The starting design is a 63-residue minibinder that lies along an LGFP repeat-containing protein from Streptomyces. All structures and binding outcomes described here are computed, not measured.

Target: MFQHGIVIWHPDAAFAVYGDILDKFWATDAERRWGFPTMDEADAGPAPNGTRGRYQFFEQGLFMWSPQTGTHVVHGAIYQAFNAGGHEGVFGYPVGDEADEPGGKVQKFQNASIHWNPDRGTWTTTN

Starting design: NMREISAEEMARLRPEYYAEAIALREELKKQFPDYDIKMVFFEDDRGGEIVYSAVFYLDPKEN

A model of the two together, with the target as the first chain:
């Protein structure tokens, strides 16, 4: 089965975007929202439950995919907490996009949820 | 702000970037002969820093 894709060239680098990550990128306003990729898609680490998947950084977000979770984007303050707190090896892969909750935002991961509001900043709850 | 620019405009503004992009397109055509390849140039003004890019859309040829 042939797969469509794109290659984005910047002097002096080119990066490919394809598959489920590309589909998500287009569905969420592509380069206008996320900027351009800064790397080729790569293997991410195992989640605590053993899930394995792929990731690709873009200028304004981290796209993460696994067969169990699909592709979701981690960005902004929640990304900073995800990065500081140990990535997919601690939180697992994102199972949904960032969503609204009273007073702030939440993103669910396989092993935890990361919350944010302007007064508290970020905090984690166990799933 | 990001905007699409024509191949002619890219060639005038940064002929060395245009040449590199054309070379990449030809290499992609060789690697993916069963794909249609469309090339589009962009200029992104990031508050006084101008960033140029080319996006190559690779689609399997119509079945």

The binder's third strand pairs with a target strand: binder Ala54, Phe56 and Leu58 make backbone hydrogen bonds with target Trp9, Val7 and Gly5, respectively. From the binder's second helix, Tyr17, Glu20 and Leu24 gather around target Trp9, while Leu28 meets target Val7. Binder Arg46 forms a salt bridge with target Glu59.

Each candidate carries substitutions in the binder and is compared with the parent, the best design so far.

## Candidate 1

Does p.Phe42His + p.Asp59Glu sacrifice binding strength?

Prediction: No, strength is about the same, and the parent stays.

Binder position 42 only grazes target Glu31 with either ring. Binder Glu59 keeps the aspartate's charge and its contact with target His4, although neighboring Pro60 slips away from target Phe2 and His4. These peripheral contacts seem to matter little.

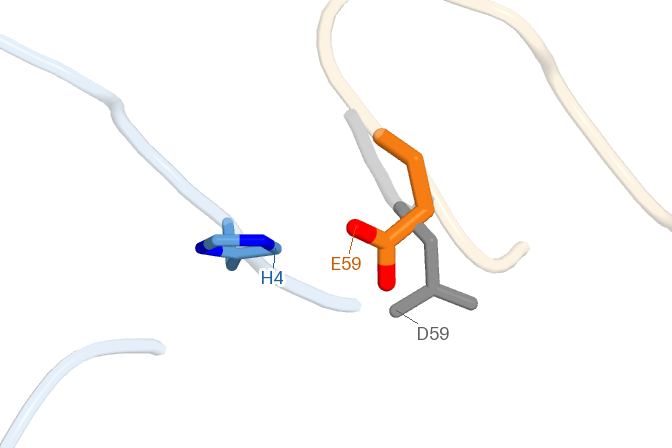
The p.Asp59Glu substitution beside target His4, with the old side chain in gray, the new one in orange and the target in blue. Only one of the repeated predictions is pictured each time, with dashes for its possible hydrogen bonds; some don't hold up in repeat predictions, and the text doesn't count them.

## Candidate 2

If p.Glu20Leu + p.Leu24Gln + p.Tyr52His were adopted, would it be worth keeping?

Prediction: No, binding declines.

In the parent, binder Glu20 and Leu24 rest against target Trp9, while Tyr52 brushes target His10 and Pro11. The candidate has no reliable pose, so its contacts are unknown. Polar glutamine may cover the tryptophan ring less well than leucine, but any of the substitutions could contribute.

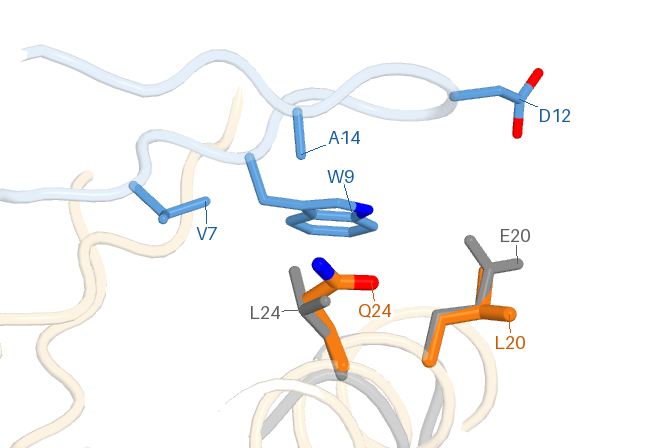
The p.Leu24Gln and p.Glu20Leu substitutions, overlaid on the parent's pose near target Val7, Trp9, Asp12 and Ala14.

## Candidate 3

Would the binder bind better or worse after p.Asp34Leu + p.Tyr35Arg + p.Phe56Met?

Prediction: Worse, with no dependable placement on the target.

The parent's Asp34 hardly reaches target Phe2, its Tyr35 hydrogen-bonds to the backbone of target Gln3, and its Phe56 lies against target Val7. Trading that flat ring for flexible methionine may loosen the paired strands, though the effect is not isolated.

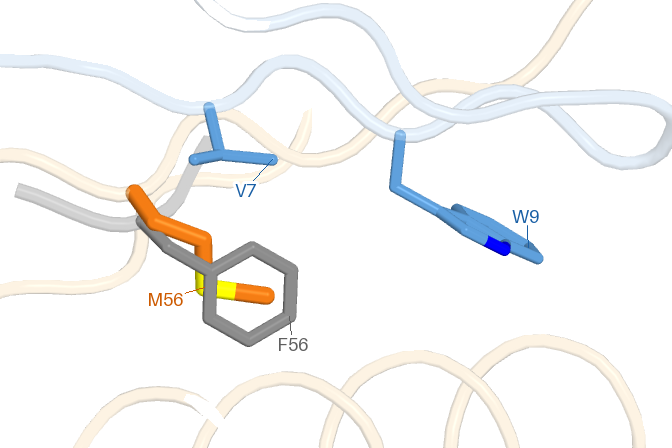
The p.Phe56Met substitution near target Val7 and Trp9.

## Candidate 4

Does p.Leu24Tyr + p.Ala54Lys + p.Phe56Tyr sacrifice binding strength?

Prediction: Yes, strength is sacrificed.

In the parent, binder Leu24 and Ala54 both adjoin target Trp9, and Phe56 pairs with target Val7. Every replacement is larger, and lysine adds a charge. Crowding around the tryptophan is plausible, but no trustworthy pose emerges to confirm it.

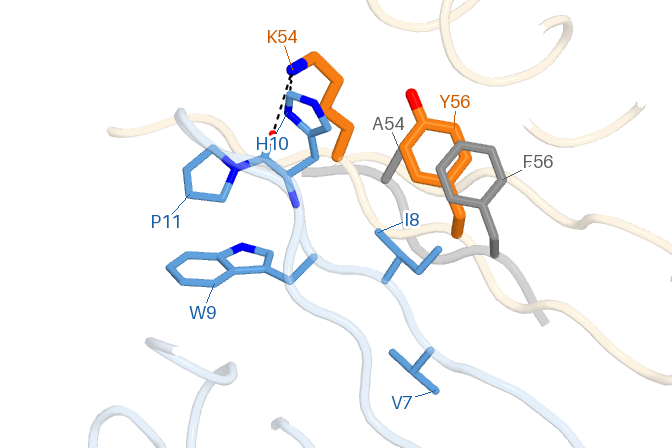
The p.Phe56Tyr and p.Ala54Lys substitutions along target Val7 to Pro11.

## Candidate 5

Would p.Phe56Ile + p.Leu58Glu be worth keeping for binding purposes?

Prediction: No, binding weakens, and the pose becomes uncertain.

Both positions belong to the binder's pairing strand, opposite target Val7 and Gly5. Isoleucine and glutamate can still offer backbone hydrogen bonds, so the trouble probably lies in the side chains: a lost ring, a charge beside a nonpolar surface, or both.

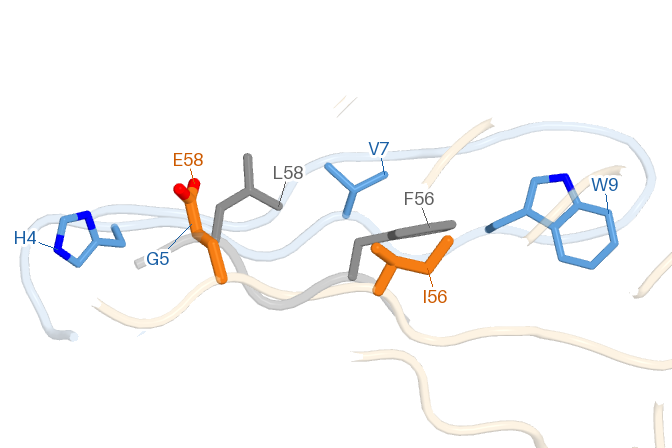
The p.Phe56Ile and p.Leu58Glu substitutions opposite target His4, Gly5, Val7 and Trp9.

## Candidate 6

Is binding better or worse after p.Leu24Lys + p.Val51Ile?

Prediction: Worse, apparently, and without a settled pose.

Binder Val51 has no lasting target contact, and isoleucine is a mild change. Suspicion therefore falls on the loss of binder Leu24 from target Trp9. Glutamine, tyrosine and lysine here all appear in poorer candidates, suggesting that a medium-sized nonpolar side chain fits best.

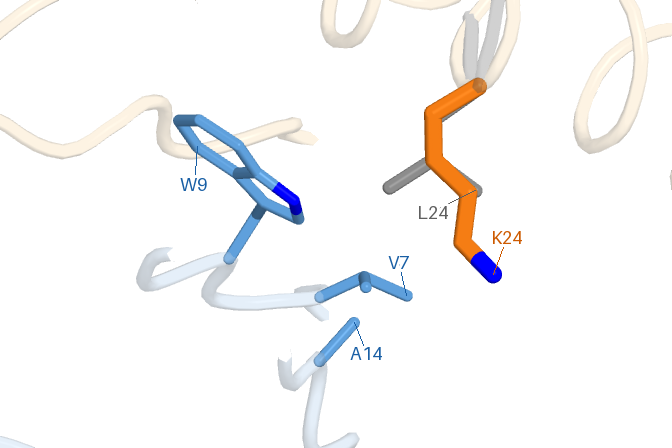
The p.Leu24Lys substitution, overlaid on the parent's pose near target Val7, Trp9 and Ala14.

## Candidate 7

Does p.Tyr17Arg + p.Leu58Thr cost binding strength?

Prediction: No, strength is preserved, but the parent is not displaced.

Binder Tyr17 lies against target Trp9 and Pro11. Arginine keeps the Trp9 contact, hydrogen-bonds to the Pro11 backbone and forms a salt bridge with target Asp12. Binder Thr58 retains the pairing with target Gly5, adds a hydrogen bond to that backbone and touches target Phe2. The extra contacts bring no clear gain, perhaps because water competes for the polar groups.

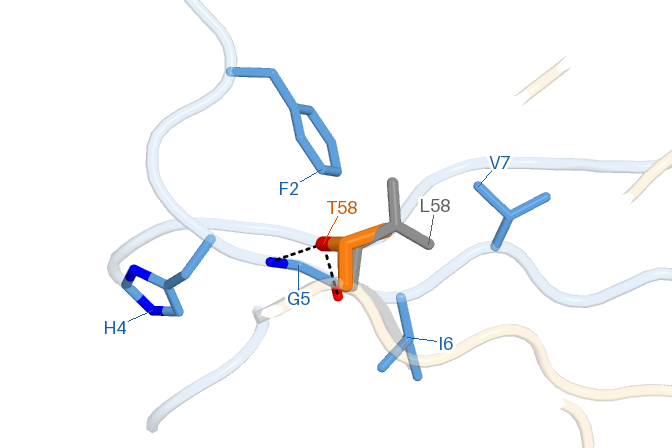
The p.Leu58Thr substitution beside target Phe2 and His4 to Val7.

## Candidate 8

If p.Glu20Ile + p.Arg46Tyr + p.Ala54Ile were adopted, would it be worth keeping?

Prediction: No, binding declines, and no convincing pose is found.

Isoleucine at binder position 20 removes a negative charge near target Asp12, which might seem helpful. However, Tyr46 cannot reproduce the salt bridge to target Glu59, and branched Ile54 needs more room than alanine beside target Trp9. Either could explain the decline.

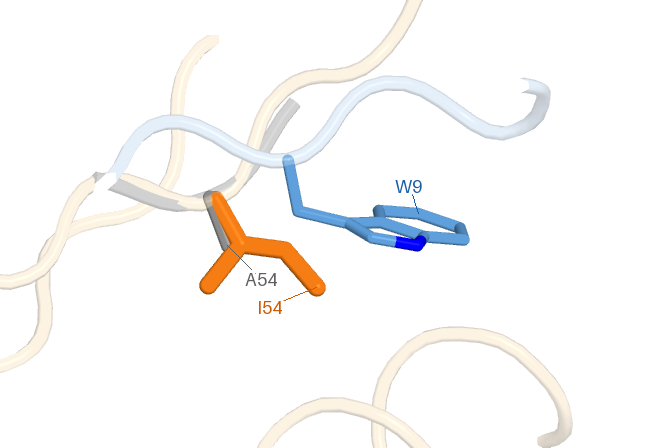
The p.Ala54Ile substitution next to target Trp9.

## Candidate 9

Would the binder bind better or worse after p.Leu28Met + p.Arg46Gly?

Prediction: Worse, with its position on the target unresolved.

Binder Leu28 contacts target Val7, and methionine preserves its nonpolar character. Glycine at binder position 46 is more drastic, removing the charge that pairs with target Glu59 and making the strand more flexible. It is the likelier cause, though neither substitution is tested alone.

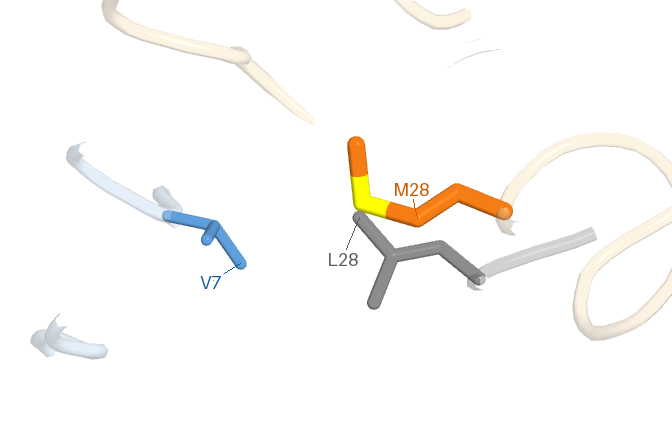
The p.Leu28Met substitution next to target Val7.

## Candidate 10

Does p.Tyr17Asp + p.Glu20Lys sacrifice binding strength?

Prediction: No, strength holds roughly level, and the parent remains.

Binder Asp17 touches target Trp9 and Pro11, as tyrosine does. Lys20 keeps the Trp9 contact and removes Glu20's like-charge pairing with target Asp12. Both positions seem tolerant of charge changes, although opposing effects could be canceling.

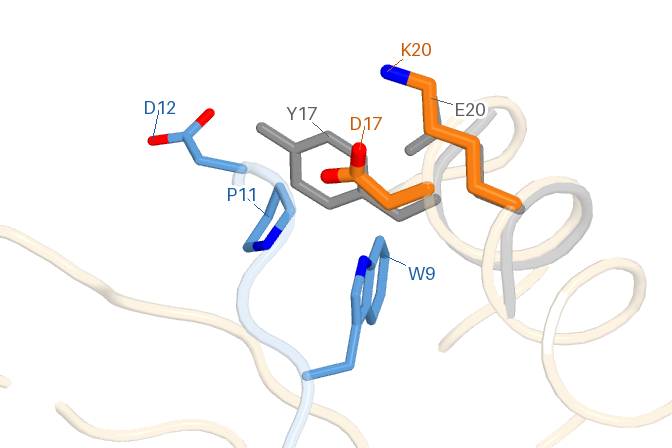
The p.Tyr17Asp and p.Glu20Lys substitutions near target Trp9, Pro11 and Asp12.

## Candidate 11

Would p.Arg46Thr + p.Phe56Leu + p.Tyr57Phe be worth adopting?

Prediction: No, binding falls off, and the pose is unreliable.

Binder Tyr57, which contacts target Ile6, loses only a hydroxyl. The other substitutions remove the charge facing target Glu59 and the ring over target Val7. Both losses recur among weaker candidates, which suggests these features matter without showing which matters more.

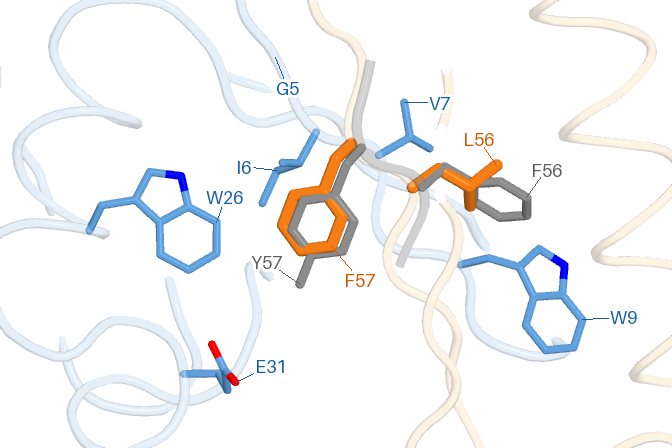
The p.Phe56Leu and p.Tyr57Phe substitutions near target Gly5 to Val7, Trp9, Trp26 and Glu31.

## Candidate 12

Would the binder bind better or worse after p.Tyr35Ser + p.Val55Met?

Prediction: Neither; binding should be similar, so the parent stays.

Binder Ser35 gives up tyrosine's hydrogen bond to the target Gln3 backbone. Binder Met55 keeps valine's contacts with target Ile6 and Ile8 and extends to Trp26 and Phe36. Position 55 evidently has room for a longer side chain, but the added packing is either worth little or offset by the lost bond.

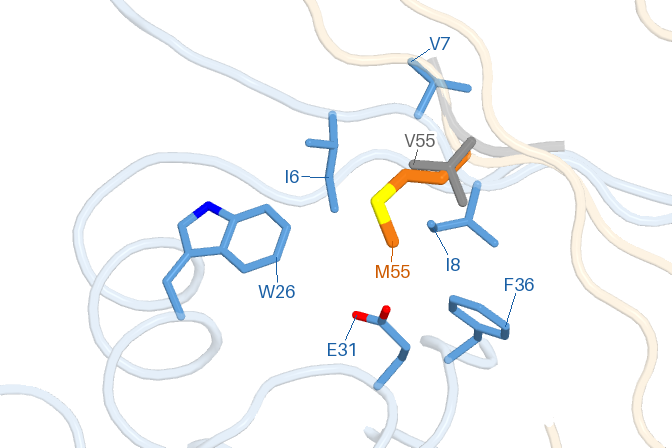
The p.Val55Met substitution among target Ile6, Ile8, Trp26, Glu31 and Phe36.

## Candidate 13

Does p.Glu20Ala + p.Phe56Tyr + p.Asp59Tyr give up binding strength?

Prediction: No, strength is maintained, though nothing is carried forward.

Binder Ala20 still touches target Trp9, and Tyr59 still meets target His4, while Tyr35 loses its bond to target Gln3. Binder Tyr56 preserves both backbone pairing and packing with target Val7. Either aromatic ring thus seems acceptable there, pointing to positions 24 and 54 as the difficulty in candidate 4.

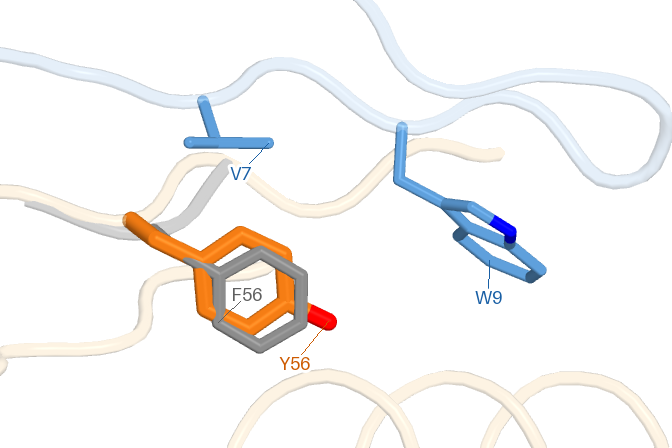
The p.Phe56Tyr substitution beside target Val7 and Trp9.

## Candidate 14

If p.Ala54Lys + p.Leu58Tyr were adopted, would it be worth keeping?

Prediction: No, binding declines, leaving no credible pose.

The parent's Ala54 and Leu58 pair with target Trp9 and Gly5. Every candidate that enlarges position 54 fares worse, consistent with limited space beside the tryptophan. The effect of Tyr58 cannot be separated from that of the lysine.

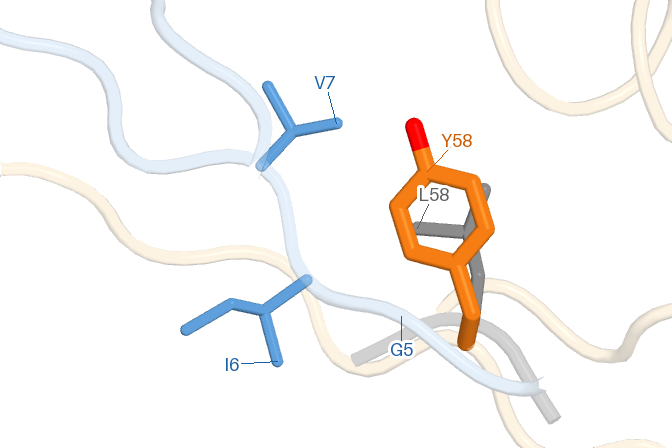
The p.Leu58Tyr substitution, overlaid on the parent's pose near target Gly5, Ile6 and Val7.

## Candidate 15

Would the binder bind better or worse after p.Tyr17Asp + p.Val51Met + p.Val55Arg?

Prediction: Far better, and this candidate becomes the parent.

Where binder Val55 contacts target Ile6 and Ile8, arginine lies along Ile6 and Trp26 and ends in a salt bridge with target Glu31. Its long side chain suits a nonpolar patch bordered by an acid. Binder Met2 also leaves target Phe36 and gains a backbone hydrogen bond to target Arg32.

Binder Asp17 keeps tyrosine's contacts, and Met51 only skims target Phe36. Arg55 is therefore the likeliest source of the gain, although all three substitutions arrive together.

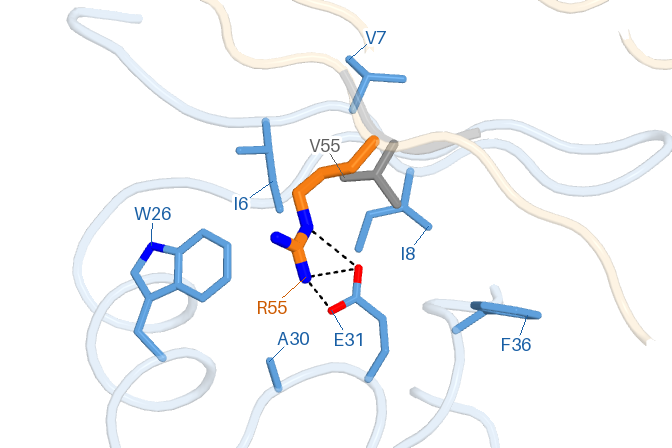
The p.Val55Arg substitution among target Ile6, Ile8, Trp26, Glu31 and Phe36.

## Candidate 16

Does p.Ala21Glu + p.Phe32Ile sacrifice binding strength?

Prediction: Yes, a great deal, and the pose can no longer be trusted.

In the parent, binder Ala21 sits against target Trp9 and Phe32 against target Phe2. Glutamate may force bulk and charge into a snug nonpolar site, while isoleucine gives up a contact between aromatic rings. Their shares of the loss are unknown.

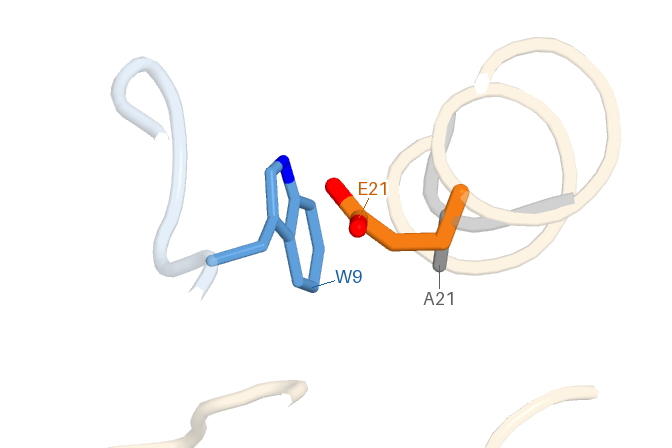
The p.Ala21Glu substitution, overlaid on the parent's pose beside target Trp9.

## Candidate 17

Would p.Arg55Trp + p.Leu58Val be worth keeping for binding purposes?

Prediction: No, binding declines.

Binder Trp55 spreads across target Ile6, Ile8, Phe25, Trp26, Glu31 and Phe36, but cannot form arginine's salt bridge. Binder Val58 keeps the pairing with target Gly5 and loses leucine's contact with Phe2. The bond from binder Met2 to target Arg32 also disappears. As with Met55, broader packing appears to be no substitute for matching the charge of Glu31.

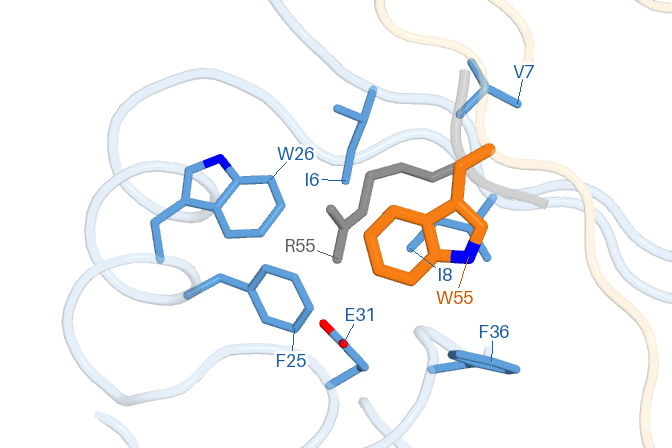
The p.Arg55Trp substitution among target Ile6, Ile8, Phe25, Trp26, Glu31 and Phe36.

## Candidate 18

Would the binder bind better or worse after p.Asp44Asn + p.Leu58Phe?

Prediction: Better, and both substitutions are carried forward.

Binder Asp44 scarcely meets target Phe36, whereas neutral asparagine settles against it. Binder Phe58 exchanges leucine's Phe2 contact and Gly5 backbone bond for packing on target Ile6 and Val7. Elsewhere, binder Asn1 hydrogen-bonds to target Arg32, and Phe41 reaches target Trp9. Better coverage of nonpolar surface may explain the gain, but neither substitution can take sole credit.

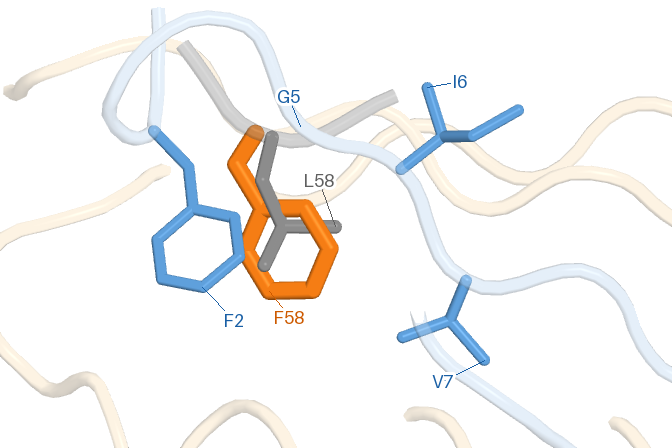
The p.Leu58Phe substitution near target Phe2, Gly5, Ile6 and Val7.

## The resulting design

Candidate 18 is the best overall, with a confidently modeled interface and predicted binding far better than that of the starting design. It carries p.Tyr17Asp + p.Asp44Asn + p.Val51Met + p.Val55Arg + p.Leu58Phe.

Final design: NMREISAEEMARLRPEDYAEAIALREELKKQFPDYDIKMVFFENDRGGEIMYSARFYFDPKEN

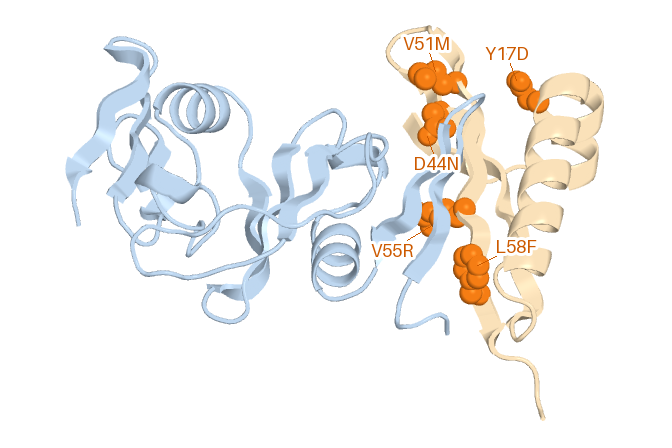
The whole final complex, with the target in pale blue, the binder in pale orange and the side chains that differ from the start as orange spheres.

## What this target wants

The predictions favor a binder strand that pairs with target Val7 and Trp9 through positions 56 and 54. Around the Trp9 ring, they favor small residues at binder positions 21 and 54 and leucine at 24. Target Ile6 and Val7 are well served by an aromatic residue at binder position 56, phenylalanine at 58 and leucine at 28, while neutral Asn44 suits target Phe36.

Charge appears most useful where binder Arg55 crosses target Trp26 to reach Glu31, and where binder Arg46 meets target Glu59. Binder positions 17, 20 and 59 look more forgiving.

The predictions argue against bulk or charge at binder positions 21, 24 and 54, losing the ring at 56, removing Arg46, or trading Arg55 for broader nonpolar contact. Because every candidate combines substitutions, each of these preferences remains an inference.